Side-chain changes in a minibinder against ribose 5-phosphate isomerase B

The surface covered by the binder lay on ribose 5-phosphate isomerase B from Pseudomonadota and spanned parts of two helices and the loops that follow them. It combined a small patch of alanine and leucine with an aspartate, a histidine and several lysines and arginines. All structures here were modelled, and every statement about binding is a prediction from those models, not a measurement.

Target sequence: MKIAVASDHAGLELKNFIRDFLKEKKFEVADLGTQNDCSVDYPVYADKMAAQILARKADLGVLVCGTGIGISIRANRHKGIRAALLYSDDVAVMAKKHNNANVIVFGGRTMDKNDVIKRIELFLDAKFEGGRHQNRIDLLDK

Starting binder, 63 residues: GPVSEEEREELLKMAEIMEEYSPVLAERLRELLEEGASKEKIRELLEIMMEIYMAHVEVEEEQ

Backbone model:
């Protein structure tokens, strides 16, 4: 399973922590940046992630900014992207089961890193349920 | 340096095509062309746009 990670400067530390955790778990990880704490515009990283996911170069994307809100909004502007802000454990499970999210999003200023790792594991362990949920997903890009 | 008028016309057609898939990138391309942005900056955007476009075309052809 190949996972891409990206963040703006406000999400950099959390992105690096997530990247290292995923590498320790033996996932293939592509780090799309940012690489340092210089101020950058988060929409650029959402756009790069969209390209990776849609081109099937990564199976899952992880995006981080300060709160996660702005970067998730931008990611969802691309047809075929389903970016979900995982603000609770229950949401992390449901984002997979009901929404088949292909990008998961966290806030580097607002979320505890241990909670984030737990939610990544919950998301990865859950299974998309298909059926009526697929029908609703099909409507997102119409 | 800036793109030629012929290149500009071709890029505007690409922006029109991209409206269906990523309207925010189509708008950004039009902005860069209006600003007279360098070919290098436009090329960077096009790499993202083309990857997204090709992914959608491949899916449509498979269905």
């Amino acid at each position: 399973m190949k996972i891409a990670v990206a963040s703006d400067h406000a999400g950099l530390e959390l992105k690096n922590f997530i990247r290292d955790f995923l590498k320790e778990k033996k996932f293939e990880v592509a780090d799309l940046g940012t690489q340092n704490d210089c101020s950058v515009d988060y929409p650029v990283y959402a756009d790069k992630m969209a390209a990776q996911i849609l081109a099937r170069k990564a199976d899952l994307g992880v995006l981080v900014c300060g709160t996660g809100i702005g970067i998730s909004i931008r990611a969802n502007r691309h047809k075929g992207i389903r970016a979900a802000l995982l603000y609770s454990d229950d949401v992390a499970v449901m984002a997979k089961k009901h929404n088949n999210a292909n990008v998961i999003v966290f806030g580097g200023r607002t979320m505890d890193k241990n909670d984030v790792i737990k939610r990544i594991e919950l998301f990865l362990d859950a299974k998309f349920e298909g059926g009526r949920h697929q029908n609703r997903i099909d409507l997102l890009d119409k | 340096g800036p793109v030629s008028e012929e290149e500009r016309e071709e890029l505007l057609k690409m922006a029109e095509i991209m409206e269906e898939y990523s309207p925010v990138l189509a708008e950004r391309l039009r902005e860069l062309l209006e600003e007279g942005a360098s070919k290098e900056k436009i090329r960077e955007l096009l790499e993202i746009m083309m990857e997204i476009y090709m992914a959608h075309v491949e899916v449509e052809e498979e269905q």

Initially, binder residues E20, Y21 and S22, at the end of helix 1 and in the next loop, met the target's H78 and K79. From helix 2, V24 lay against the target's R74 and R77, and L25 against its D47 and H78. Helix 3 ran along the target from D47 to K57 and also reached its K79. Each round mutated the best design so far, called the incumbent, and was compared with it.

1. The mutant carrying E20->M, V24->Q and I48->K showed greatly diminished predicted binding. Binder E20 had formed a salt bridge with target K79, while V24 had rested on the target's R74 and R77, and I48 on its D47. The variant could not be placed reliably on the target. Losing a charge pair and making nonpolar contacts polar could each have hurt, but their effects were inseparable. The starting design remained the incumbent.

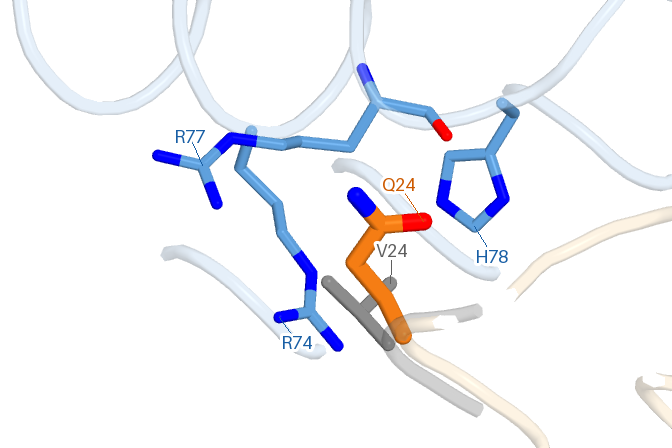
V24->Q near target R74, R77 and H78, with the variant laid onto the earlier pose, the old side chain gray, the new one orange and target residues blue. These views use one predicted model apiece and draw its polar contacts as dashes; only those that persist from model to model count as bonds in the text.

2. In terms of predicted binding, M18->I was neither a clear gain nor a clear loss. Neither methionine nor the branched isoleucine made steady contact with the target from this helix 1 position, and the mutation was not kept.

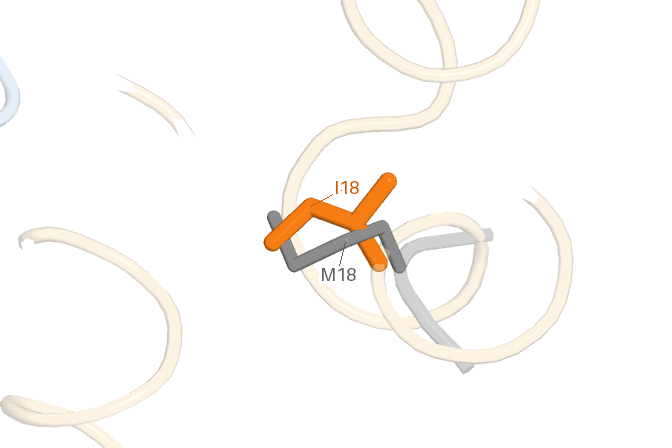
M18->I, with no target residue close enough to be drawn.

3. The variant combining M14->F, H56->W and V59->R appeared to have higher predicted affinity, and it became the incumbent. Position 14, in helix 1, had no steady target contact before or after. In helix 3, H56 had touched target K79 and hydrogen-bonded to its backbone; the larger tryptophan gave up that bond but lay against both L54 and K79. V59 had only grazed target R56, whereas arginine leaned on it, despite their like charges, and hydrogen-bonded to the backbone of target L54. Binder E20 and Y21 lost their bonds to K79. Fuller coverage around L54 may have outweighed those losses, though no single mutation could be credited.

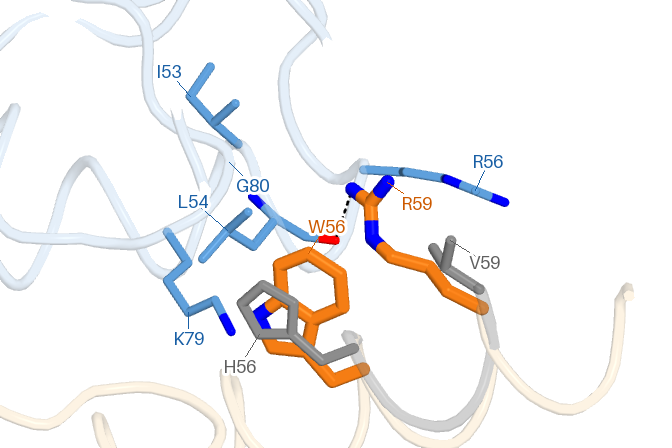
H56->W and V59->R with target I53, L54, R56, K79 and G80.

4. Under S22->H, the interface was predicted to become much weaker. In the incumbent this loop serine only brushed target H78, and the histidine variant found no dependable binding arrangement. A ring may have been too bulky for the turn between helices 1 and 2, so serine stayed.

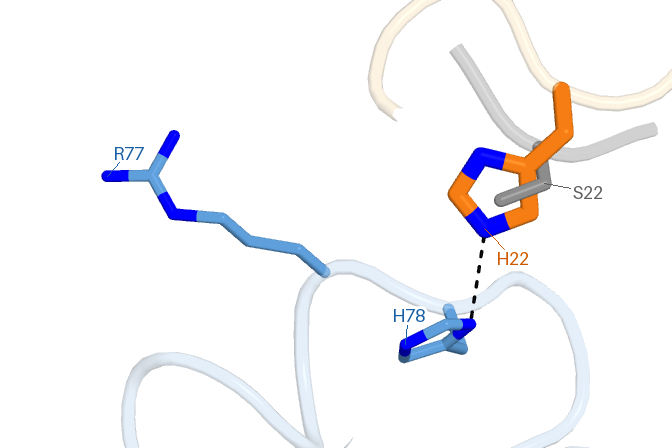
S22->H beside target R77 and H78.

5. The Y21->E variant was judged likely, by computation, to bind more loosely than the incumbent and was discarded. Tyrosine and glutamate both made only marginal contact with target K79, so the new negative charge gained no salt bridge. The contacts did not explain the decline.

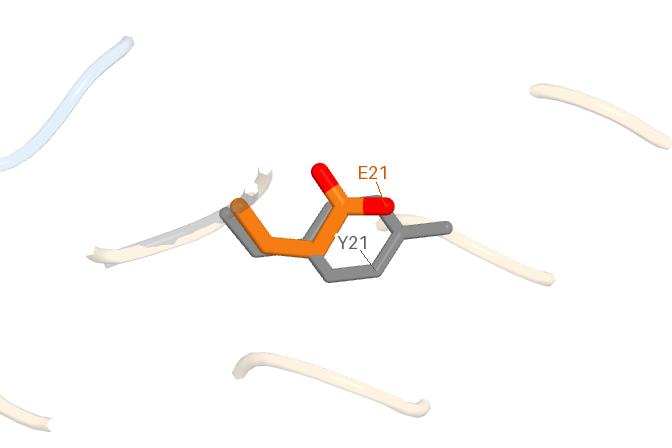
Y21->E, with no target residue near enough to be shown.

6. With V24->Y, I48->R and E51->I together, modelled binding was sharply diminished. Binder V24 had sat against the target's R74 and R77, and I48 against its D47 and K48. Binder E51 had stretched across the target's A51 and A55 to a salt bridge with K57. No trustworthy complex emerged, and the mutations were dropped. Extra bulk, an added positive charge and the missing carboxylate were all possible causes.

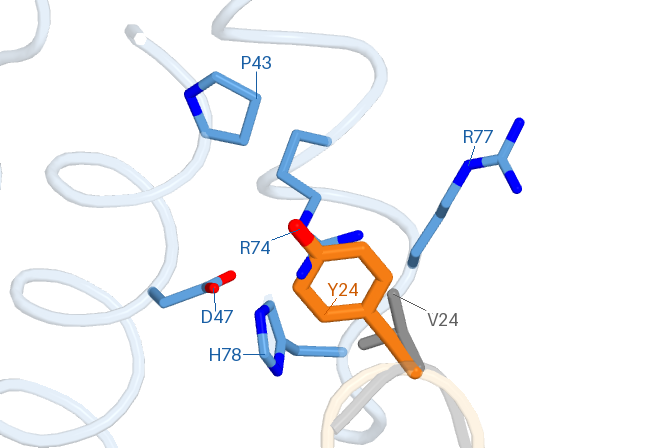
V24->Y near target P43, D47, R74, R77 and H78, with the variant superimposed on the earlier pose.

7. For predicted binding, E51->K was a long step backward. The charge reversal in helix 3 replaced the salt-bridge partner of target K57 with another lysine, and the model no longer settled on a position for the binder. Lysine could in principle still have covered the target's A51 and A55, which pointed to charge as the likelier cause. Glutamate was retained.

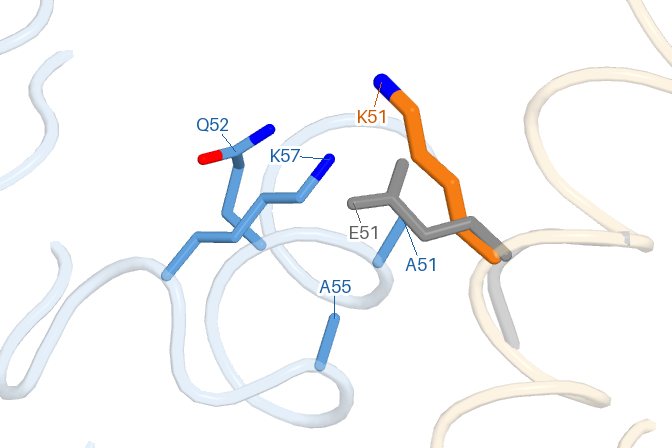
E51->K near target A51, Q52, A55 and K57, with the variant laid onto the earlier pose.

8. The V24->K variant's computed affinity was far lower than the incumbent's. Valine had offered a compact nonpolar surface to target R74 and R77, whose side chains have hydrocarbon stems beneath their charged tips. Lysine probably brought repulsion and a poorer fit to that spot. Its binding mode was left uncertain, and valine stayed.

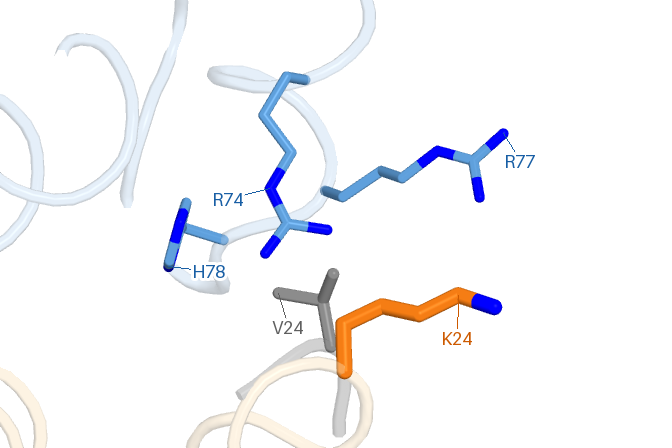
V24->K with target R74, R77 and H78.

9. With E62->Y, the modelled interface became weaker. Near the end of helix 3, glutamate had formed a salt bridge with target R56, while tyrosine held no steady contact. Binder R59 also stopped resting on R56, suggesting that the acid had helped the two arginines tolerate each other. The incumbent stood.

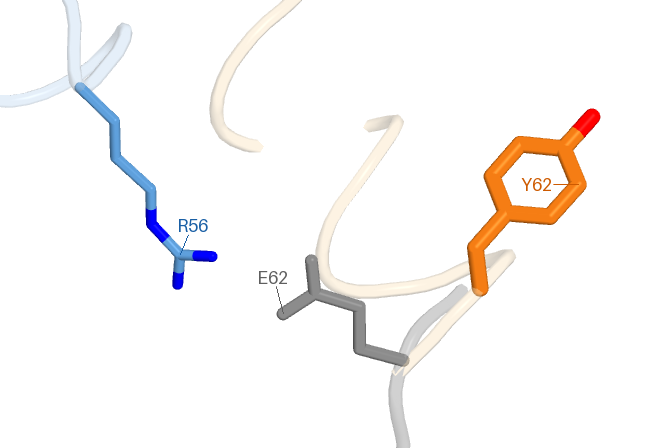
E62->Y beside target R56.

10. The prediction for I52->P was much looser binding. Isoleucine had covered target A51 and L54, but proline reached only A51, and the binder shifted. Binder Y21 now met the target's L54 and A55 and hydrogen-bonded to the backbone of A51, while V24 left R74 and R77, and I48 left D47. Proline lacks the amide hydrogen a helix needs, so it may have distorted helix 3 as well as shrinking the nonpolar contact. It was rejected.

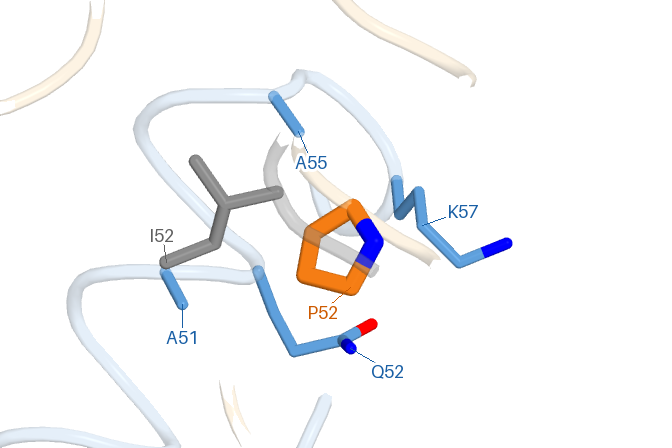
I52->P near target A51, Q52, A55 and K57, with the old binder laid onto the new pose.

11. In the W56->N mutant, predicted binding was greatly diminished. The indole ring had spanned target L54 and K79, and with asparagine the binder could not be positioned with confidence. The small polar amide presumably covered too little of that surface. Tryptophan was kept; since histidine had also supported a complex, a ring of some kind seemed useful here.

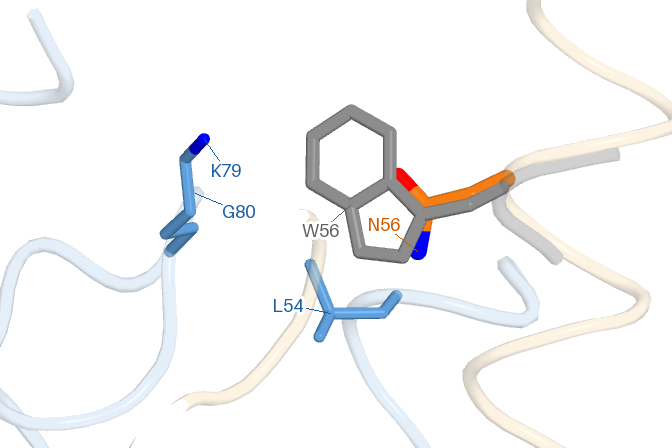
W56->N with target L54, K79 and G80.

12. Taken together, E20->S, E51->Q and R59->V were a major setback in modelled binding. Binder E20 had been only lightly touching target K79. However, glutamine removed the charge that paired E51 with target K57, and valine could not reproduce the side-chain hydrogen bond from R59 to the target's L54 backbone. No reliable complex was obtained, and the set was discarded. The result agreed with round 7 without isolating position 51.

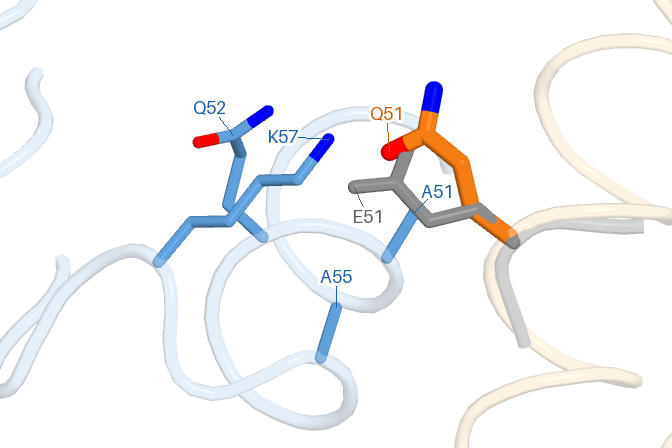
E51->Q with target A51, Q52, A55 and K57.

13. The expected affinity of the A55->P variant fell far below the incumbent's. The binder's alanine had fitted against the target's L54 and A55, and the proline variant had no well-defined placement. As in round 10, disruption of helix 3 was a plausible cause, and alanine remained.

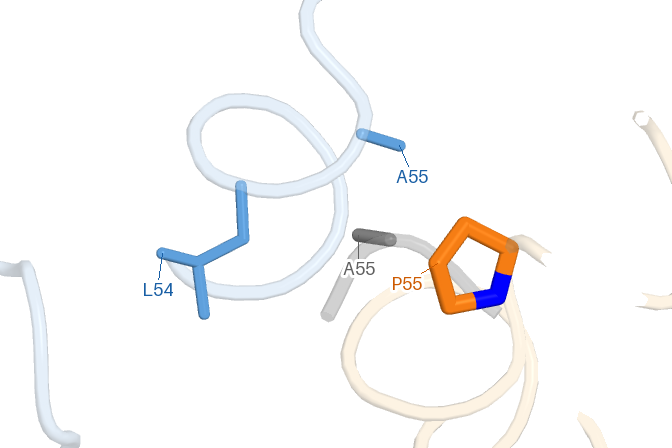
Binder A55->P near target L54 and A55, with the variant superimposed on the earlier pose.

14. Under M18->I, now applied to the design from round 3, the interface was predicted to become stronger. Position 18 still had no steady target contact, but binder E20 regained its salt bridge with target K79, and Y21 its backbone-to-backbone hydrogen bond with the same residue. Isoleucine may have adjusted how the end of helix 1 sat. The contrast with round 2 suggested that the effect depended on the mutations acquired since. This variant became the incumbent.

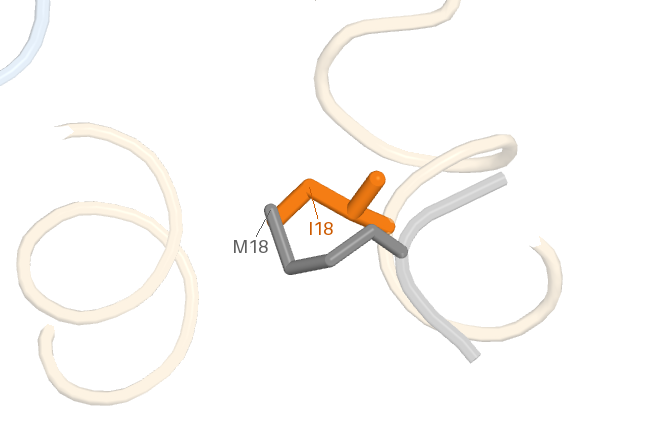
M18->I, with no target residue within drawing distance.

15. The E20->R variant was computed to bind about as tightly as the incumbent. A salt bridge with target K79 gave way to a pair of nearby positive charges, apparently at little cost. Flexible side chains at the edge of a site may be able to avoid one another, and this bridge seemed dispensable. With no gain, glutamate stayed.

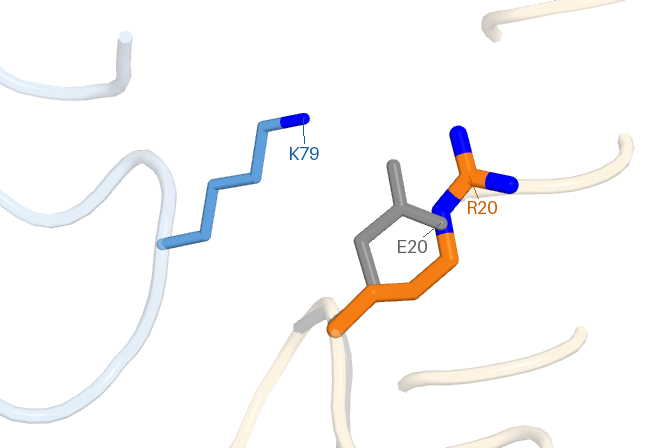
E20->R beside target K79.

16. The triple mutant P23->G, V24->F and E62->N had diminished predicted binding and was not adopted. Glycine lost proline's faint contact with target R77, and asparagine lost the salt bridge with target R56. Phenylalanine still lay against target R74 and R77 and also reached H78, but binder E20 and Y21 lost their bonds to K79, and S22 its hydrogen bond to H78. Bulk at position 24 or flexibility at 23 might have unsettled the turn, although the change at 62 could also have accounted for the decline.

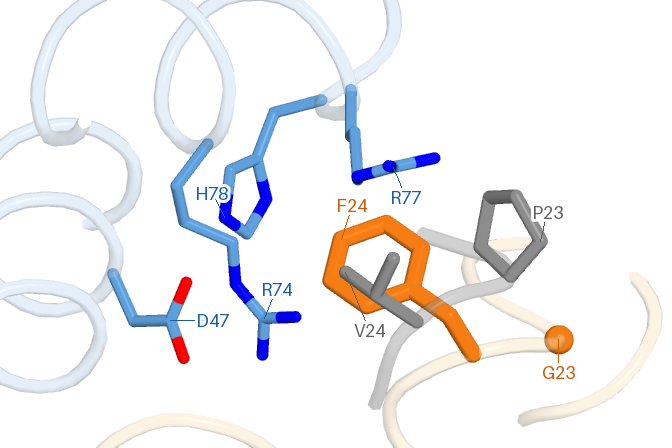
V24->F and P23->G with target D47, R74, R77 and H78.

17. By the modelled comparison, I17->M was an improvement in binding, and it became the incumbent. Neither residue made steady contact with the target from this helix 1 position, so the contacts offered no explanation. An effect on the binder's own packing was possible.

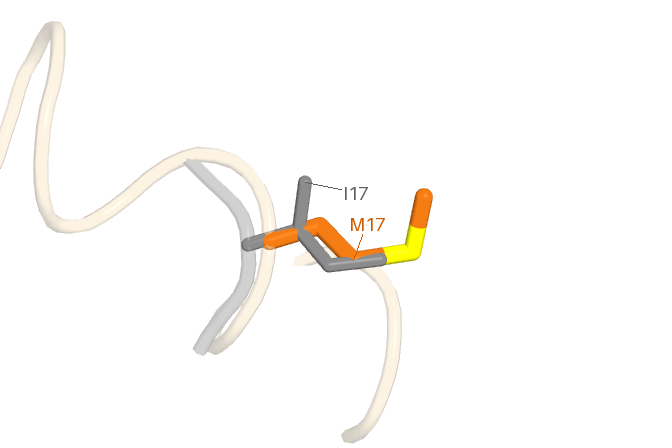
I17->M, with no target residue close enough to appear.

The design from round 17 was the best overall and was predicted to bind far better than the start, with a confidently modelled interface. It carried M14->F, I17->M, M18->I, H56->W and V59->R.

Final binder: GPVSEEEREELLKFAEMIEEYSPVLAERLRELLEEGASKEKIRELLEIMMEIYMAWVEREEEQ

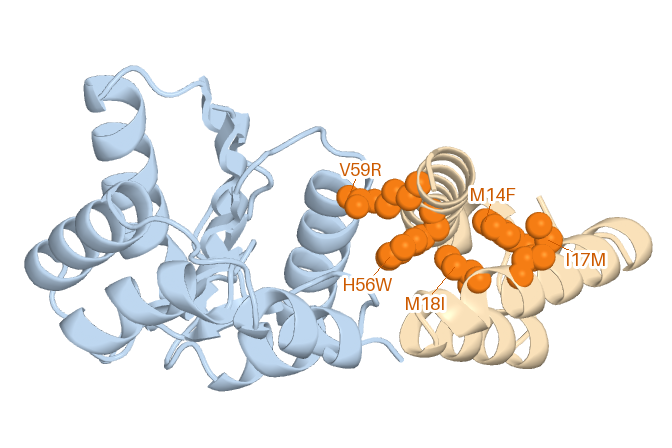
The whole final complex, with the target pale blue, the binder pale orange and side chains that differ from the start as orange spheres.

For this target, the predictions favored an unbroken helix 3 presenting nonpolar side chains to the patch around the target's A51, L54 and A55: isoleucine at binder position 52, alanine at 55 and a large aromatic ring at 56, which also reached the target's K79 and G80. They favored acids at binder positions 51 and 62, facing the target's K57 and R56. In the final model, binder R59 bonded to the target's L54 backbone, I48 and L25 covered its D47, and E44 paired with its K48, although none of these was tested alone.

At the other side of the site, the preferred binder residues were a compact nonpolar one at 24 against the target's arginines, a small serine at 22 by its H78, and tyrosine rather than glutamate at 21. Position 20 tolerated either charge, and positions 17 and 18 could matter without steadily touching the target. The predictions argued against proline within helix 3, lysine at 24 or 51, a bulky residue at 22, a small polar one at 56, and loss of the acid at 62.